Engineer: How does a nanobody grip a patch that mixes acidic side chains, exposed backbone and a few hydrophobic groups? Ours is on a MarR family transcriptional regulator from Paraburkholderia.

Target: MKIAQQETAVAAFHEHVPSISSTQCGVILDAIQPGHDYSMSELVEMTGLQKSSISARLNKMRADGVLEHGPERKCRISGRTINPVRRKTA

Starting nanobody: EVQLVESGGGLVQAGESLRLSCAASGSSFPINWAGWYRQPPGKQREGVAAIYRSGATGYAESVKGRFAISKANAKNTVYLQMNSLRPEDTAVYYCKVSIDFRFYWGQGTQVTVSS

This is the structural model for those sequences.
């Protein structure tokens, strides 16, 4: 099976799962309201993106100064103590 | 062509209850996540309640114990039950939903609580 022959399936996949990192960052940012914080598991449930995709985009956006970690709290999904992400304040 | 129809707002007296509804149409995909937000007069929009795909919920401290969010998946509809309303709950309420990797906002419904 050729990888190139799977590009048609990738195109159809674009209607349901964003395929480029800037689009996925946009979806994640649309989930994140200013003044609120979110765990990775919460963002998975909100966006439907895979955990690895969210992890990569959150790492990038924190490195770029767009997001930051907030105070520890319990995750609303897992109940585990986590450091949520939030929009970085000025 | 997803459309959200919000209903259930209005004018009530303090201590009364209202139930807001937000129905999604124009999509064959279910609501994965939903939240209610409100914008009080002259203030920034603030989060009120959220319900996640797992059924987990979250609330703003100012509404805990008074408001309850729920979701009817068969109707693709989200509800906000608002009990023991106070004048400070006066705001335009917006639903926000996640469907198929996109977020959508409702048009807003006015809730006015007189003292």
């Amino acid at each position: 099976m050729k990888i190139a022959q799977q590009e048609t399936a990738v195109a159809a996949f674009h209607e349901h799962v964003p395929s480029i990192s800037s689009t996925q960052c946009g979806v994640i940012l649309d989930a994140i309201q200013p003044g609120h914080d979110y765990s990775m598991s919460e963002l998975v449930e909100m966006t439907g993106l895979q955990k690895s995709s969210i992890s990569a985009r959150l790492n990038k956006m924190r490195a770029d100064g767009v997001l930051e970690h907030g105070p520890e709290r319990k995750c609303r999904i897992s109940g585990r103590t986590i450091n949520p992400v939030r929009r970085k304040t000025a | 062509e997803v459309q959200l129809v919000e209903s259930g707002g209005g004018l009530v007296q303090a201590g009364e209850s209202l139930r807001l509804s937000c129905a999604a149409s124009g999509s064959s995909f279910p609501i994965n996540w939903a939240g209610w937000y409100r914008q009080p007069p002259g203030k920034q929009r603030e989060g009120v309640a959220a319900i996640y795909r797992s059924g987990a919920t979250g609330y703003a401290e100012s509404v805990k114990g008074r408001f309850a969010i729920s979701k009817a998946n068969a109707k693709n509809t989200v509800y906000l039950q608002m009990n023991s309303l106070r004048p400070e709950d006066t705001a335009v309420y917006y639903c926000k939903v996640s469907i198929d990797f996109r977020f959508y906002w409702g048009q807003g419904t006015q809730v006015t609580v007189s003292s």

Analyst: It needs to cover the hydrophobic parts while giving polar groups partners. The binder's CDR2 loop meets target E45, R76 and I77, while CDR3 spans target D30, A31 and M46 through L49. Numbering runs sequentially along each chain, without an antibody scheme. All structures and binding outcomes here are computational estimates, and none has been measured.

Engineer: Substitutions are always in the binder, and each variant is compared with its parent, the best design so far. What about A to T at position 56, which grazes target R76 and I77?

Analyst: That is computed to be unfavorable. No reliable pose emerges, and such light contacts don't explain why.

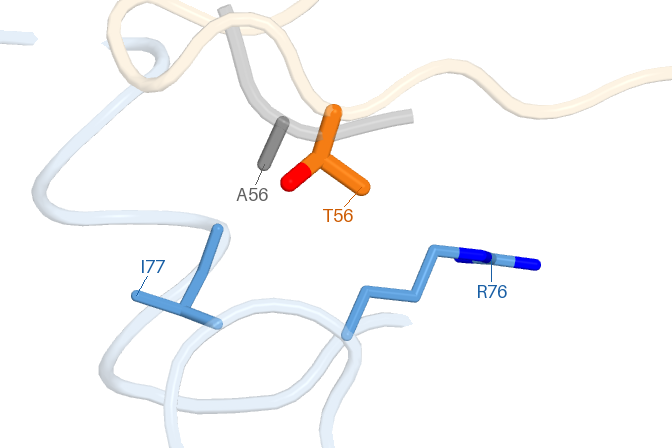
A to T at position 56 near target R76 and I77, with the old side chain gray, the new one orange and target residues blue. These views use one predicted model apiece and draw its polar contacts as dashes; the text follows the consensus of the predictions, so the two can differ.

Engineer: Suppose that substitution comes with F to I at position 101, whose ring rests on target G48 and L49?

Analyst: The pair is computed to be strongly unfavorable, with no dependable placement. Losing the ring may add to the cost in this background.

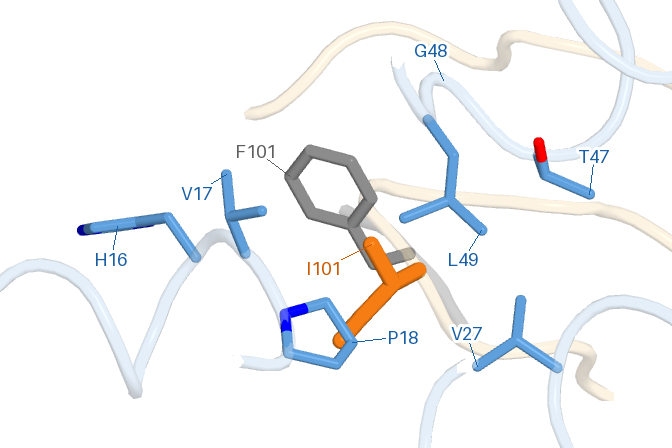
F to I at position 101, on the parent's pose, near target G48 and L49.

Engineer: Now A to T at position 56 joins F to S at position 29, which lacks steady target contact, and G to S at position 58, which brushes target R76.

Analyst: This variant is computed to be favorable and becomes the parent. Binder T56 packs against target I77 and S58 against R76, while S29 stays uninvolved. Closer CDR2 packing may help, but threonine's effect evidently depends on its companions.

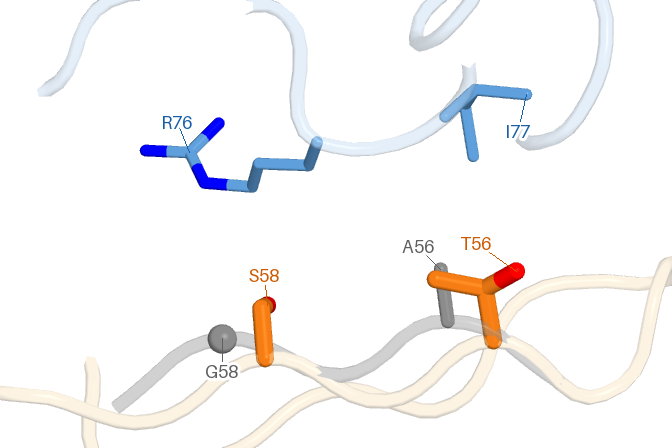
A to T at position 56 and G to S at position 58, beside target R76 and I77.

Engineer: Take W to L at position 33, S to A at position 54 and F to W at position 101. The old residues respectively cover target M46, hydrogen-bond to E45 and contact G48 and L49.

Analyst: Together they are computed to be very unfavorable, leaving the pose uncertain. Reduced methionine cover, a missing hydroxyl or extra bulk could each contribute.

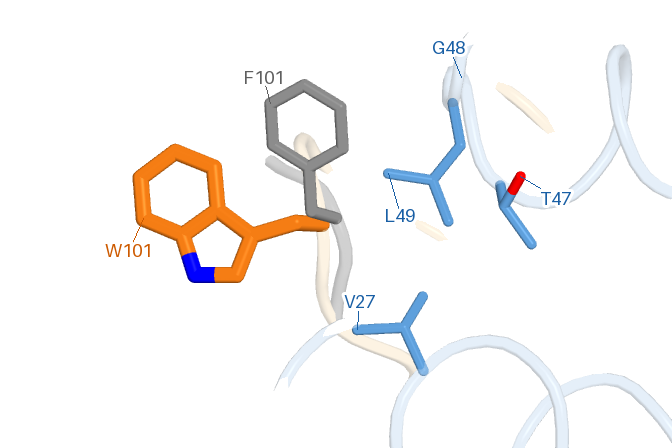
F to W at position 101, on the parent's pose, near target G48 and L49.

Engineer: What of Y to F at position 52, S to A at position 58 and F to L at position 103? Binder Y52 touches target E42, E45, M46, R76 and I77; S58 touches R76; F103 covers D30, A31, M46 and T47.

Analyst: The set is computed to be markedly unfavorable, with no trustworthy pose. Two hydroxyls and a ring disappear at once, so the cause is unresolved.

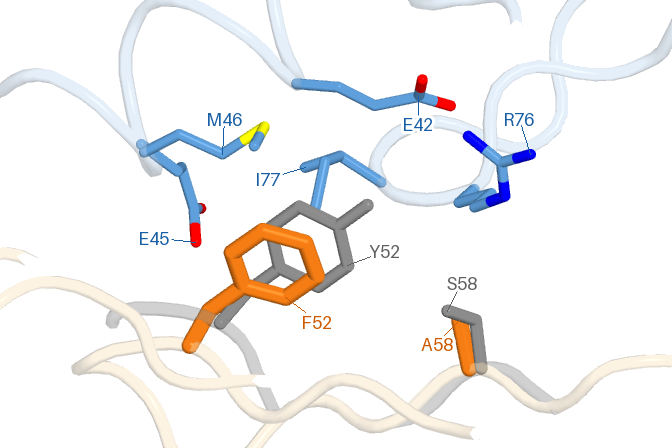
Y to F at position 52 and S to A at position 58, on the parent's pose, near target E45, M46 and R76.

Engineer: And S to N at position 98, where serine hydrogen-bonds to the backbone of target M46?

Analyst: It is computed to be favorable and is carried forward. Binder N98 keeps that bond and packs against target M46 and T47. Elsewhere, binder N32 gains hydrogen bonds to the target's E45 and M46 backbone, and F103 reaches V27. The larger amide probably fills space while still satisfying the backbone.

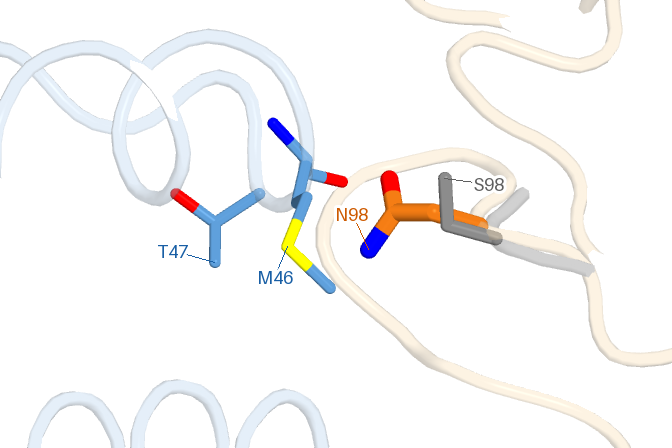
S to N at position 98, beside target M46 and T47.

Engineer: Consider N to F at position 32, Y to W at position 52 and F to Q at position 103, replacing that backbone partner and both broadly contacting rings.

Analyst: This is computed to be heavily unfavorable, and no convincing complex forms. Crowding near target E45 or lost hydrophobic cover near V27 is plausible.

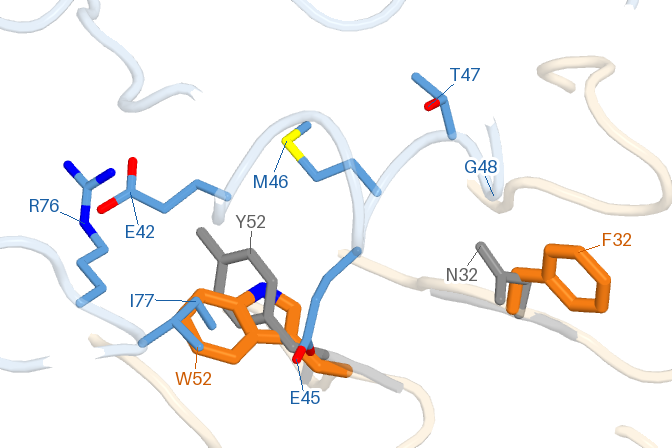
Y to W at position 52 and N to F at position 32, on the parent's pose, near target E45 and M46.

Engineer: How about S to F at position 58, F to H at position 101 and F to Y at position 103? The serine now only skims target R76, while the rings cover G48 and L49 and the patch around A31.

Analyst: The combination is computed to be sharply unfavorable, without a settled pose. Bulk at 58 or added polarity in CDR3 might be responsible.

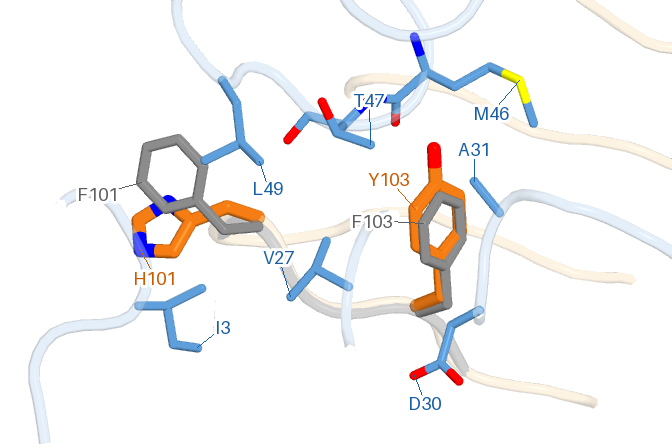
F to Y at position 103 and F to H at position 101, on the parent's pose, near target V27, A31 and L49.

Engineer: What does S to D at position 54 do alone? Serine bonds to target E45 through both backbone and side chain.

Analyst: It is computed to be strongly unfavorable, with no reliable pose. Aspartate likely repels the glutamate and cannot replace the hydroxyl as a hydrogen-bond donor.

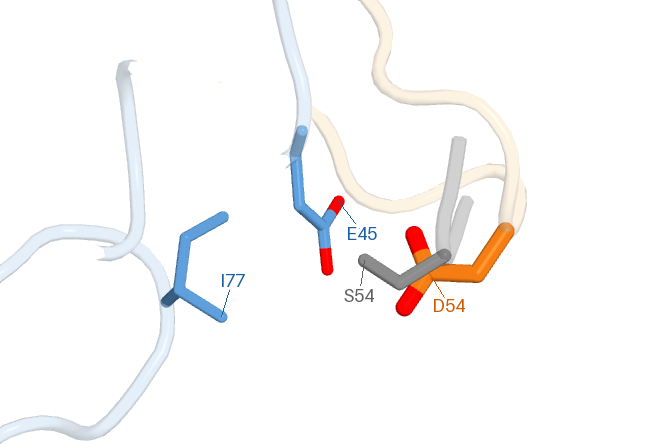
S to D at position 54, on the parent's pose, near target E45 and I77.

Engineer: And S to L at position 54, at that same glutamate contact?

Analyst: Leucine is also computed to be very unfavorable, its placement uncertain. Charge therefore cannot be the whole explanation. Both replacements are larger and lack the hydroxyl, suggesting a need for a small donor.

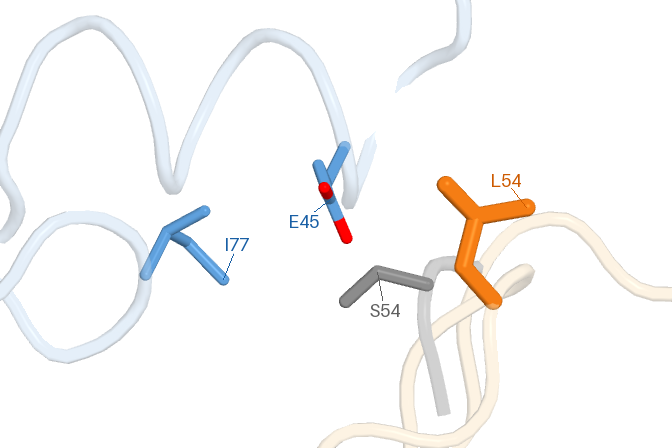
S to L at position 54, on the parent's pose, near target E45 and I77.

Engineer: Take N to S at position 32, T to Y at position 56 and N to L at position 98. Both asparagines bond to target backbone around M46, and the threonine contacts I77.

Analyst: These are computed to be deeply unfavorable, yielding no dependable pose. Leucine's side chain cannot hydrogen-bond and tyrosine may crowd I77, but neither effect is isolated.

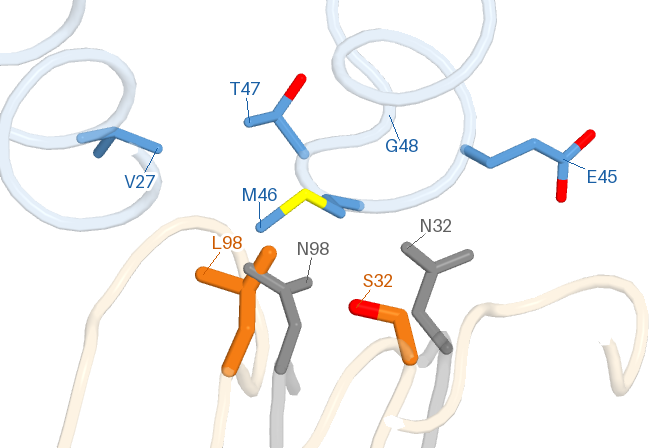
N to L at position 98 and N to S at position 32, near target E45, M46 and T47.

Engineer: What about just F to W at position 103, which lies against target V27, D30, A31, M46 and T47?

Analyst: That is computed to be strongly unfavorable. Tryptophan gains a hydrogen bond to target V27's backbone and keeps most packing, but loses T47. Binder N32 and N98 also lose their bonds to target backbone. The larger ring probably shifts the interface, sacrificing more than it adds.

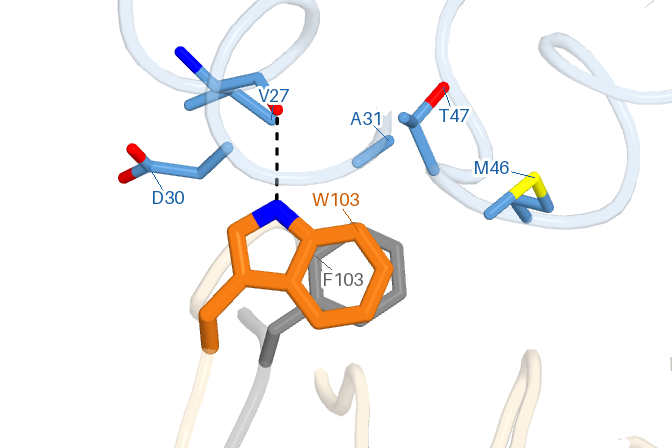
F to W at position 103, among target V27, D30, A31, M46 and T47.

Engineer: Consider N to T at position 32, R to A at position 53 and F to I at position 101. Binder N32 bonds to the target's E45 and M46 backbone, R53's backbone bonds to E45, and F101 covers G48 and L49.

Analyst: The trio is computed to be favorable, making it the parent. Binder A53 keeps its backbone bond and packs against E45, and I101 preserves the ring's contacts. However, T32 has no steady contact, and N98 stops packing against M46. These contacts don't readily explain the gain, but the bonds from 32 and the ring at 101 appear dispensable here.

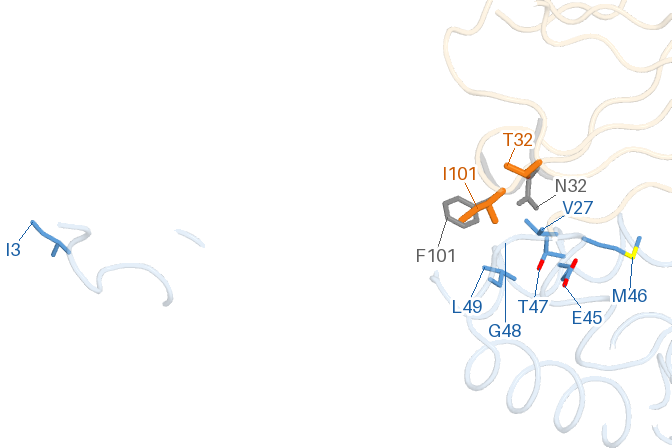
F to I at position 101 and N to T at position 32, near target E45, M46, G48 and L49.

Engineer: How do S to F at position 58, at the edge of target R76, and F to I at position 103, over the A31 patch, fare?

Analyst: They are computed to be markedly unfavorable, with no credible pose. Isoleucine may cover this patch poorly, though bulk at 58 could equally be responsible.

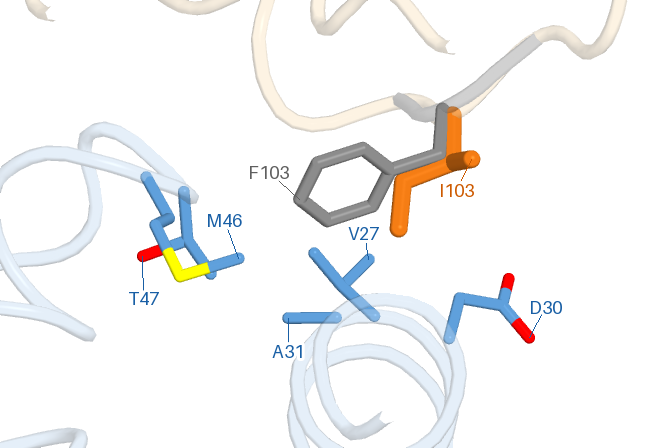
F to I at position 103, on the parent's pose, near target V27, A31 and M46.

Engineer: Take S to N at position 54, N to F at position 98 and F to L at position 103, at the contacts with target E45, M46's backbone and the A31 patch.

Analyst: This variant is computed to be heavily unfavorable, and its pose is unresolved. Three anchoring side chains change together, so their costs cannot be separated.

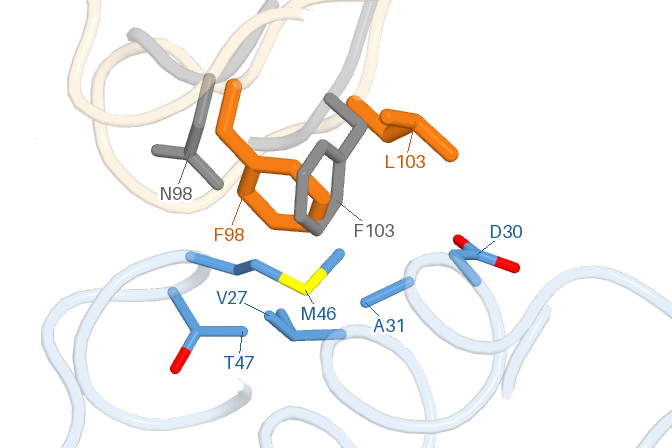
F to L at position 103 and N to F at position 98, near target A31, M46 and T47.

Engineer: What about T to V at position 56, against target I77, with D to N at position 100, which has no steady contact?

Analyst: The pair is computed to be favorable and is kept. Binder V56 still packs against I77, and N100 remains uninvolved. A methyl replacing a hydroxyl may suit isoleucine, or removing negative charge may help near an acidic site.

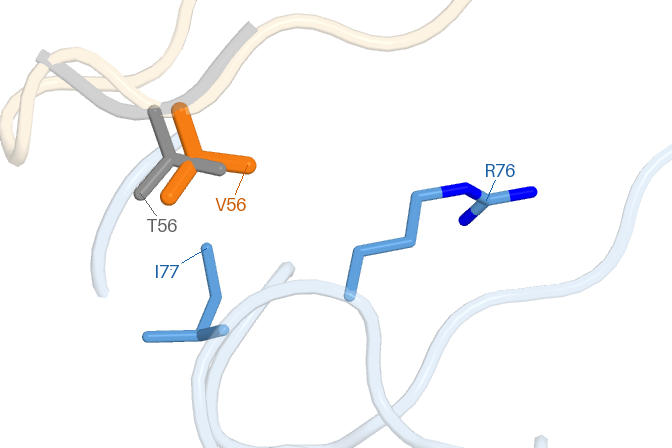
T to V at position 56, beside target R76 and I77.

Engineer: Consider Y to L at position 52, A to R at position 53 and F to H at position 103. The first two both touch target E45, and the rings both touch M46.

Analyst: That is computed to be very unfavorable, with no reliable pose. Weaker cover around M46 is a likely contributor.

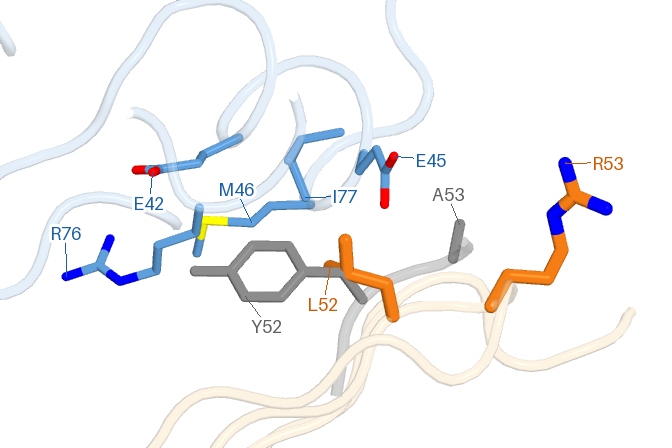
A to R at position 53 and Y to L at position 52, on the parent's pose, near target E42, E45 and M46.

Engineer: Suppose A to R at position 53 comes with N to T at position 98 and N to D at position 100? Binder A53 contacts target E45, N98 contacts M46 and T47, and N100 has no steady partner.

Analyst: This is computed to be strongly unfavorable. Binder R53 keeps the E45 contacts, D100 stays uninvolved, and T98 still bonds to M46's backbone but loses T47. That lost packing or the restored charges may matter.

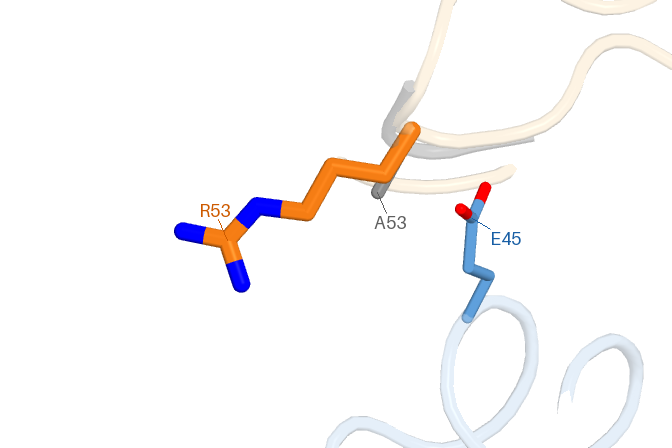
A to R at position 53, beside target E45.

Engineer: And S to N at position 54, S to F at position 58 and N to D at position 98, which respectively bond to target E45, graze R76 and bond to M46's backbone?

Analyst: They are computed to be sharply unfavorable, with no trustworthy placement. Aspartate cannot donate to a backbone carbonyl as asparagine can, and both serine sites may be crowded.

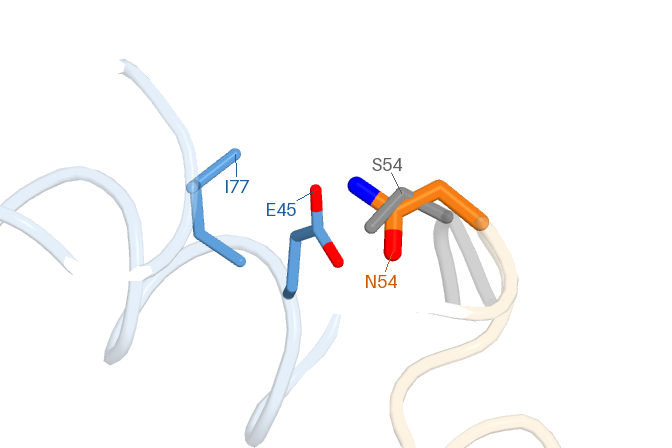
S to N at position 54, on the parent's pose, near target E45 and I77.

Engineer: Which design comes out best overall?

Analyst: The parent that gained V56 and N100, which also carries S29, T32, A53, S58, N98 and I101. Its modelled interface is confident, and its predicted binding is far better than the starting nanobody's.

Final sequence: EVQLVESGGGLVQAGESLRLSCAASGSSSPITWAGWYRQPPGKQREGVAAIYASGVTSYAESVKGRFAISKANAKNTVYLQMNSLRPEDTAVYYCKVNINIRFYWGQGTQVTVSS

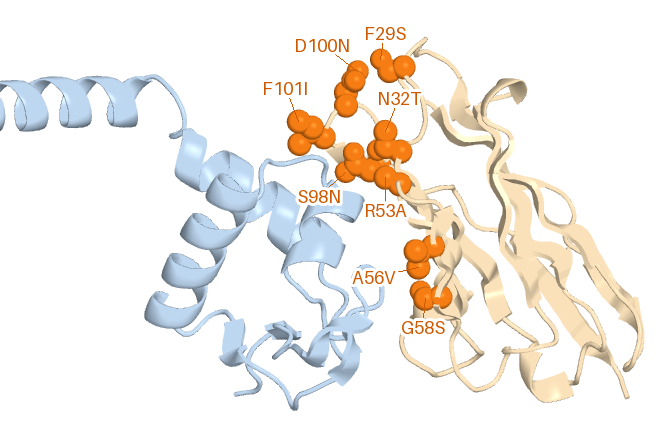
The final complex, with the target pale blue, the binder pale orange and side chains that differ from the start as orange spheres.

Engineer: So what does this target want from a binder?

Analyst: The predictions favor a small hydroxyl at binder position 54 for target E45, asparagine at 98 for M46's backbone and T47, and phenylalanine at 103 across V27, D30, A31, M46 and T47. Single substitutions support those three choices.

They also favor keeping binder W33 and Y52 against target M46, though these change only in combinations. Compact hydrophobic side chains fit at 56 against target I77 and at 101 against G48 and L49. Binder K96 bonds to target D30's backbone, and the framework contacts Q33 and H36, all untested by substitution.

The predictions argue against acid or bulk at 54 and a larger ring at 103. Less certainly, they argue against bulk at 58 and against giving up the amide at 98.